Nanobody substitutions against the UV damage repair endonuclease UvsE

Target, UvsE from Bacillota: MSTNIKRRLVIENDEKNYTINDVLLISSKIGIPVVFDNLHHEINGDNSDIKEIILKCRKTWREKDGLQKIHYSQQAKGKKVGKHSDTIEPKTFLNFLKKIKGIDLDIMFEVKDKNISVEKIHDILKNKAHV

Starting nanobody, numbered sequentially along the chain: QVQLQESGGGLVQAGGSLRLSCAASGTDVGTISMGWYRQAPGKQREWVAGIYSSGSTNYADFVKGRFTISRDNAKNTVFLQMNSLKPEDTAVYYCNRLLPEEDIEKAPWGKGTQVTVSS

The two are predicted to dock like this:
């Protein structure tokens, strides 16, 4: 146990029990960083400004906790509520990025084709930078 | 004390149309994700359609293209427009906040509205 890598505890909003506001309240009491999950918030949340939510979550991340992380996924069309899409649809993701412009954070894609979606987005962003 | 009142069901011939309504109080349907569900006799309640807090919509594969979910925030009401109805659509229809599959049976439900499609 003494040689094990210490795991940093985080708390995340979920799609049924804990809204983002619930976990922000828990974090305010016990000091654990909050990871925002966009799809869980769409299901078990409201239409609050996403940038304001992420900035509130950012305040729960101290320097020792590292760079703020969020989880990003999209609803698989036609599938049960909460089923992650196999891939990221770029237009929808780019619109999400516009809403959170100016925030420095890590976005963790929760999709089956992770590398393909990452490369697809990188190619789009790279082309805009060269043009 | 969220209350949901389903209405608009009835008896209709195959190929016909119905518009279901879900009037809400104690919550604002314009700010949360809402869904329609149905239960046929002897079957489990199943998800039919959802309108997410973002305004995007999603439909179960079996109803895609025939049904349209919408909402009127001023009336605090969610609708399900049902076209090209089939006998297998016969069920009691319910609205609720959007629920993952594992939560459907545990959630509180209203009385629903009966849709009966004759062949």
């Amino acid at each position: 146990m003494s040689t094990n890598i210490k795991r940093r505890l985080v708390i995340e909003n979920d799609e049924k029990n804990y809204t983002i506001n619930d976990v922000l309240l828990i974090s305010s009491k016990i000091g654990i960083p909050v990871v925002f999950d966009n799809l869980h918030h769409e299901i078990n949340g409201d239409n609050s400004d996403i940038k304001e939510i992420i900035l509130k979550c950012r305040k729960t991340w101290r320097e020792k906790d590292g760079l703020q992380k969020i989880h990003y996924s999209q609803q698989a069309k036609g599938k049960k509520v909460g089923k992650h899409s196999d891939t990221i649809e770029p237009k929808t993701f780019l619109n999400f990025l516009k809403k959170i412009k100016g925030i420095d954070l890590d976005i963790m894609f929760e999709v089956k084709d992770k590398n393909i979606s990452v490369e697809k987005i990188h190619d789009i962003l790279k082309n805009k930078a060269h043009v | 004390q969220v209350q949901l009142q389903e209405s608009g069901g009835g008896l209709v011939q195959a190929g016909g149309s119905l518009r279901l309504s879900c009037a809400a109080s104690g919550t604002d349907v314009g700010t949360i994700s809402m869904g329609w569900y149905r239960q046929a006799p002897g079957k489990q309640r199943e998800w039919v359609a959802g309108i997410y807090s973002s305004g995007s919509t999603n439909y179960a594969d079996f109803v895609k293209g025939r049904f349209t979910i919408s909402r009127d925030n001023a009336k605090n009401t969610v609708f399900l427009q049902m076209n090209s109805l089939k006998p297998e659509d016969t069920a009691v229809y319910y609205c609720n906040r959007l629920l993952p599959e594992e939560d459907i049976e545990k959630a509180p439900w209203g009385k629903g509205t009966q849709v009966t499609v004759s062949s």

Every structure and binding effect described here is predicted by computer, not measured.

The starting nanobody is the first reference. Its CDR3 residue D103 forms a salt bridge with target K16, while A107 has no steady contact. What do D103->L and A107->L do together?

Prediction: They are expected to help, and this mutant becomes the reference. L103 packs against K16 without the salt bridge, and L107 makes no steady contact. Binder S33 switches its hydrogen bond from the target's E42 backbone to that of I43, and binder S53 gains contacts with E42. Leucine may suit lysine's hydrocarbon stem, though neither substitution is tested alone.

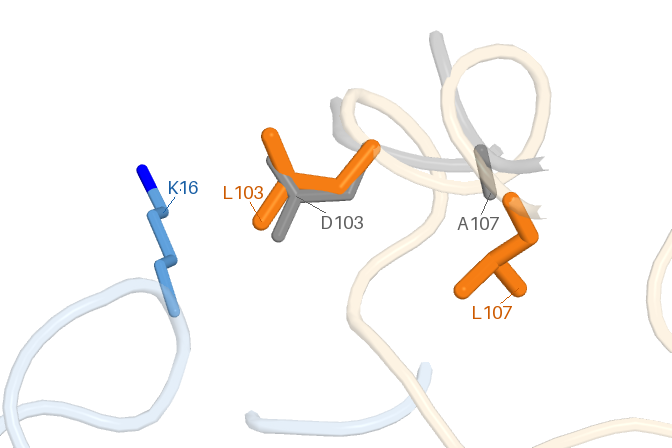
D103->L and A107->L with target K16, showing old side chains in gray, new ones in orange and target residues in blue. Only one of the repeated predictions is pictured each time, with dashes for its possible hydrogen bonds; the description keeps to bonds found in a majority of the models.

In this reference, binder E102 pairs with target K16, and Y59 in CDR2 grazes target G78. How does a mutant with Y59->F and E102->S fare?

Prediction: The modelled interaction gets weaker, so the reference stays. F59 still grazes G78, but S102 has no steady contact. Losing the charge pair is the likelier cause.

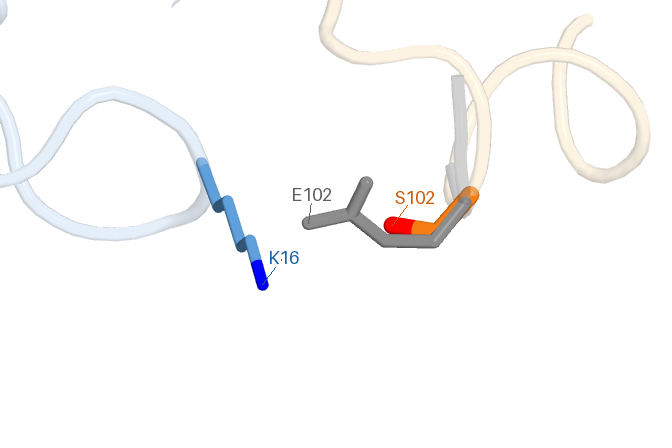
E102->S with target K16.

What if E102->D alone shortens the acid that pairs with target K16?

Prediction: Modelled binding is about the same, and the reference stands. D102 keeps the salt bridge, suggesting that charge matters more than length here.

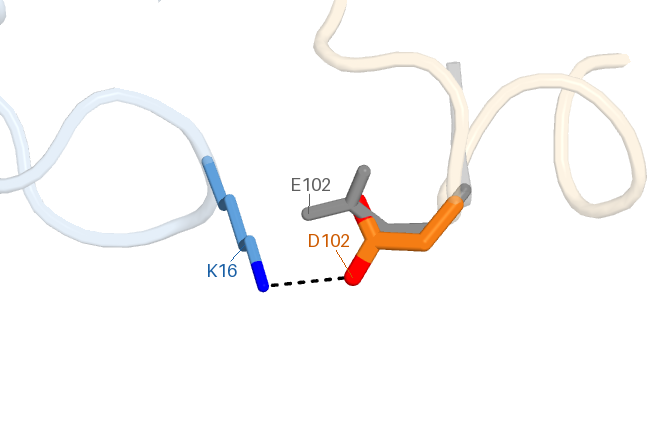
E102->D with target K16.

In CDR2, S53 hydrogen-bonds to the backbone of target E42 and D46, and S54 bonds to E42. What follows from S53->G with S54->Y?

Prediction: The mutant is far less likely to bind, by the model, and is dropped. No reliable pose emerges. Glycine removes a hydroxyl and loosens the loop, while tyrosine may crowd the helix carrying E42; either could be responsible.

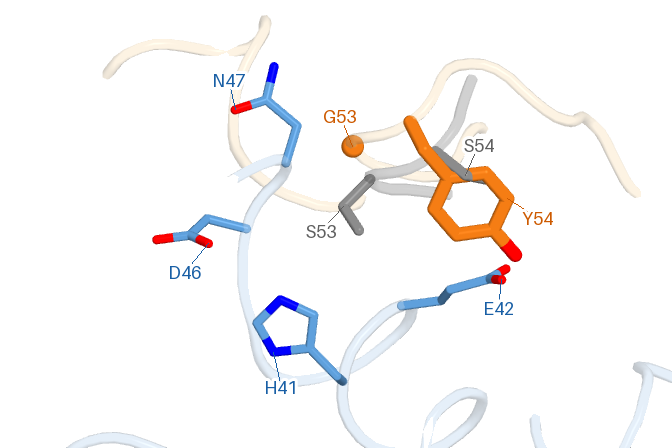
S53->G and S54->Y overlaid on the reference pose, with target H41, E42, D46 and N47.

CDR3 residues L98 and L103 rest against target V81 and K16, respectively. What is the effect of L98->V with L103->M?

Prediction: The modelled interaction gets stronger, making this the reference. V98 and M103 keep the same partners, so the contacts do not explain the gain. Flexible methionine may fit better along the lysine.

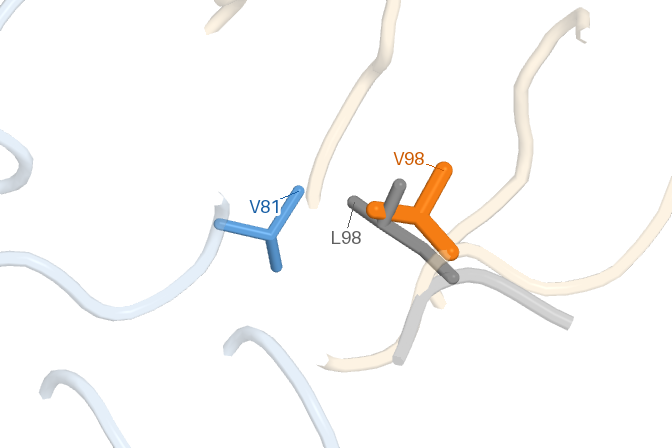
L98->V with target V81.

T31 in CDR1 lies against target N47, their backbones hydrogen-bonded, and R97 in CDR3 bonds to the backbone of target I43. How do T31->L and R97->E affect binding?

Prediction: They are expected to hurt greatly and are not kept. The model cannot place this mutant with confidence. Glutamate cannot donate arginine's hydrogen bond, and leucine may fit poorly beside polar N47, but the two effects cannot be separated.

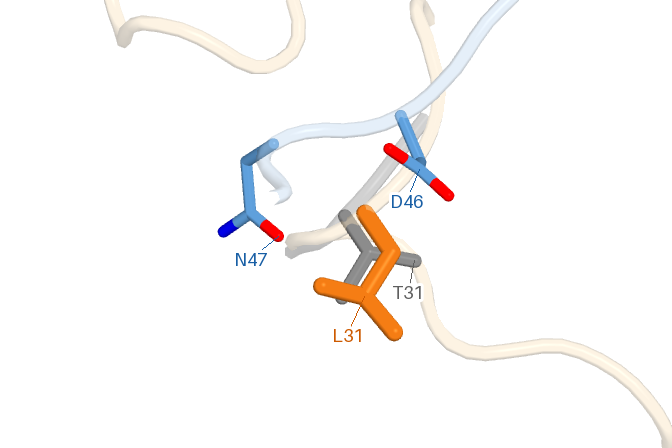
T31->L overlaid on the reference pose, with target D46 and N47.

Binder E102 now packs against target K16 as well as pairing with its charge. What does E102->D do in this setting?

Prediction: No real change is expected, and the reference keeps E102. D102 gives up the packing but holds the salt bridge, which seems to be the important part.

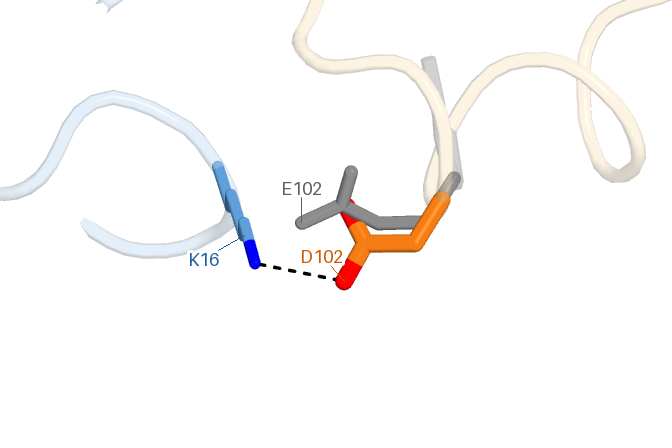
E102->D with target K16.

L99 in CDR3 lightly brushes target E15, I43, N44 and V81. What happens when L99->V accompanies E102->D, at the acid paired with K16?

Prediction: This mutant is more likely to bind, by the model, and both substitutions enter the reference. V99 brushes only V81, and D102 retains the salt bridge. Binder D61 loses its contacts with target G78 and K79, and R97 its bond to I43. Since E102->D alone was neutral, the gain probably comes from V99 or the combination, though the contacts do not show why.

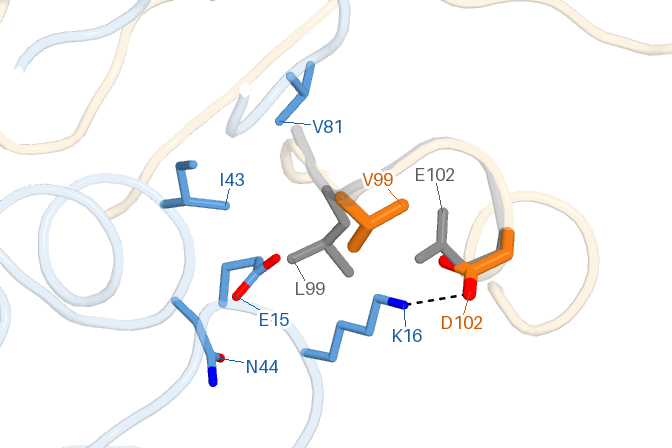
L99->V and E102->D with target E15, K16, I43, N44 and V81.

Binder V98 sits against target V81. What comes of V98->L, which restores the starting residue?

Prediction: The substitution is expected to help and is carried forward. L98 also packs on V81, while binder Y52 loses contact with target L39. The longer side chain may fill this nonpolar spot better. The earlier gain with V98 could therefore have come from M103, although the surrounding loop has since changed.

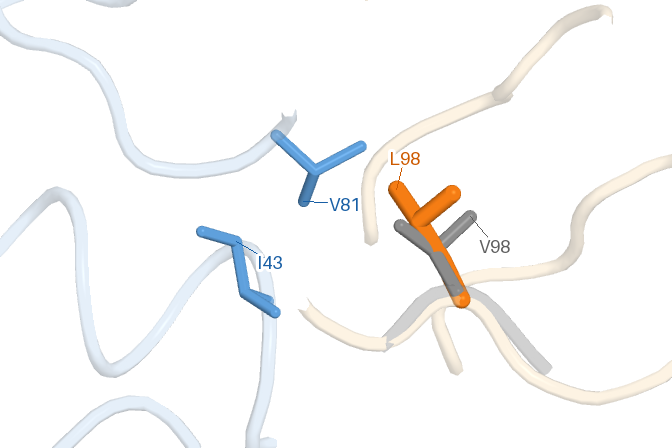
V98->L with target I43 and V81.

Binder T31 still packs against target N47 and shares a backbone hydrogen bond with it. How does T31->V compare?

Prediction: The modelled interaction gets weaker, so T31 stays. V31 keeps the backbone bond but loses the packing, and binder S33 shifts from target I43 back to E42. Valine is nearly threonine's shape, which suggests that the hydroxyl helps seat CDR1 against this polar loop.

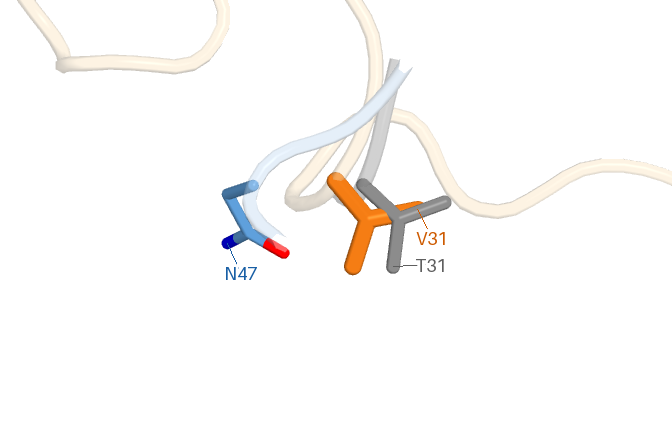
T31->V with target N47.

S56 in CDR2 just reaches target E42, and binder L98 contacts target V81. What do S56->D and L98->E do?

Prediction: Binding becomes much less likely, by the model, and the reference is unchanged. No trustworthy pose is found. D56 may repel E42, and E98 would put a charge against a hydrophobic valine; either or both could matter.

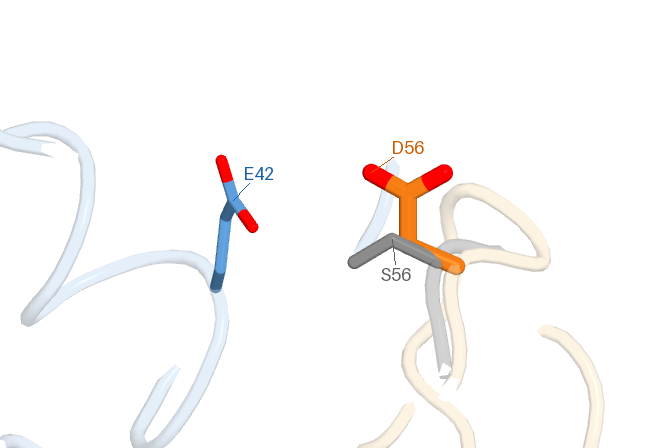
S56->D overlaid on the reference pose, with target E42.

Y52 in CDR2 packs against target E42, I43 and Q75 and hydrogen-bonds to Q75. P100 in CDR3 lies on target E15 and K16. What is the result of Y52->F with P100->L?

Prediction: The pair is expected to hurt badly and is set aside. F52 loses the bond to Q75 and the contact with I43, and binder S33 also leaves I43. L100 keeps proline's partners. The missing hydroxyl is a plausible cause, but losing proline's rigidity could contribute.

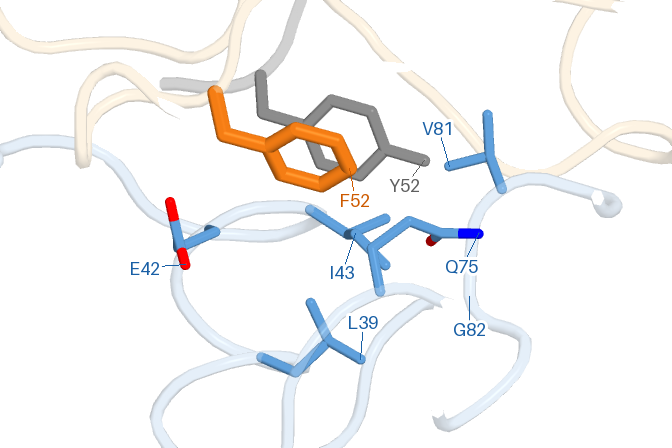
Y52->F with target L39, E42, I43, Q75, V81 and G82.

Binder S53 bonds to the backbone of target E42 and D46, while Y59 skims target G78. How does S53->T with Y59->F turn out?

Prediction: The modelled interaction is essentially unchanged, and neither substitution is adopted. T53 loses the side-chain bond to E42 but keeps the backbone one and the bond to D46, so a small hydroxyl residue apparently suffices. F59 remains peripheral, which supports blaming E102->S for the earlier decline.

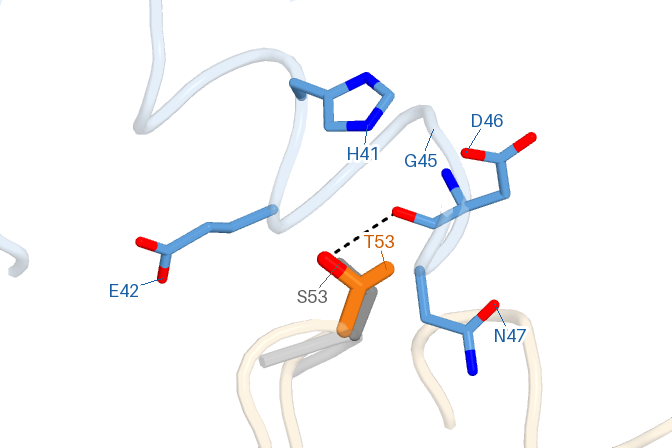
S53->T with target H41, E42, G45, D46 and N47.

S33 in CDR1 rests on target I43 and hydrogen-bonds to its backbone. What does S33->D do?

Prediction: This single substitution makes binding far less likely, by the model, so S33 remains. The pose becomes uncertain. Aspartate probably cannot replace serine as a donor to a backbone carbonyl, and it brings negative charge near target E42.

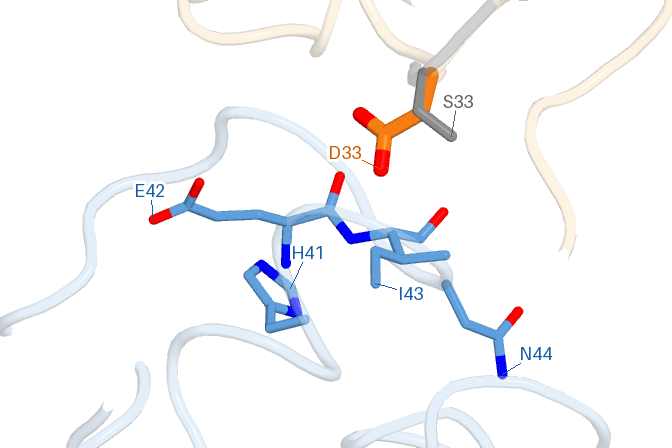
S33->D overlaid on the reference pose, with target H41, E42, I43 and N44.

In CDR2, S54 hydrogen-bonds to target E42, while N58 contacts target Q75 and bonds to the backbone of G78 and K79. What about S54->T with N58->F?

Prediction: The modelled interaction gets much weaker, and the reference holds. T54 and F58 still pack on E42 and Q75, respectively, but their hydrogen bonds disappear. Packing alone seems a poor replacement, though the blame cannot be divided.

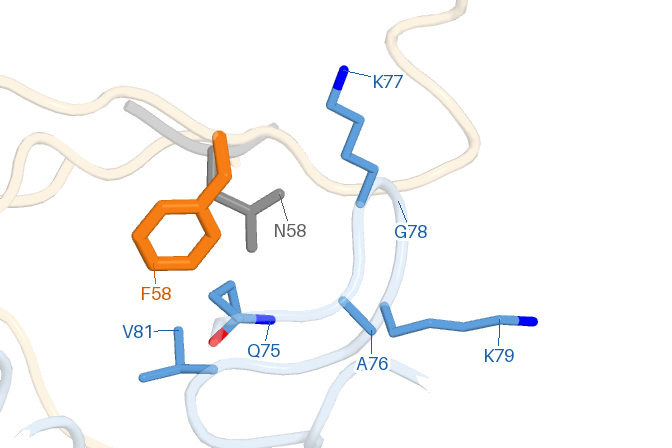
N58->F with target Q75, A76, K77, G78, K79 and V81.

The best design overall is the reference reached with V98->L. It carries L99->V, E102->D, D103->M and A107->L relative to the start, and is far more likely to bind, by the model.

Final nanobody: QVQLQESGGGLVQAGGSLRLSCAASGTDVGTISMGWYRQAPGKQREWVAGIYSSGSTNYADFVKGRFTISRDNAKNTVFLQMNSLKPEDTAVYYCNRLVPEDMIEKLPWGKGTQVTVSS

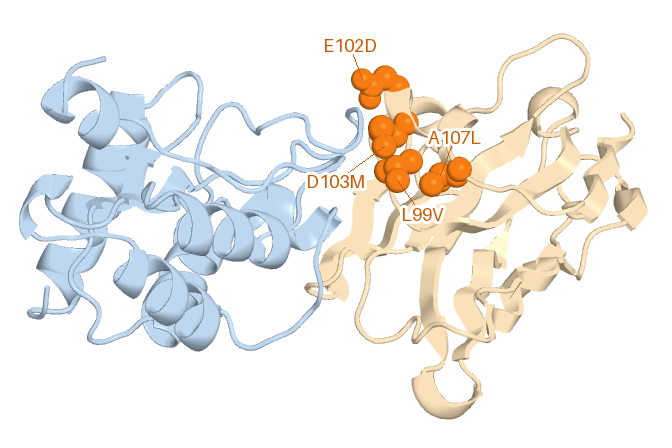
The final complex, with the target pale blue, the binder pale orange and side chains that differ from the start as orange spheres.

The predictions favor small hydroxyl residues along the target's E42 to N47 stretch: T31, S33, serine or threonine at 53, and probably S54. They favor keeping Y52 and N58 for hydrogen bonds to target Q75 and the G78 and K79 backbone. Target V81 suits nonpolar partners, framework W47 and L98, with valine next door at 99. Around target K16, the favored set is P100, either acid at 102 and a hydrophobic residue such as methionine at 103, while binder E101 pairs with target K80. The changes to avoid are new acids near target E42, I43 or V81, loss of the charge at 102, and nonpolar or bulky replacements for the hydrogen-bonding residues of CDR1 and CDR2, though much of this rests on paired substitutions.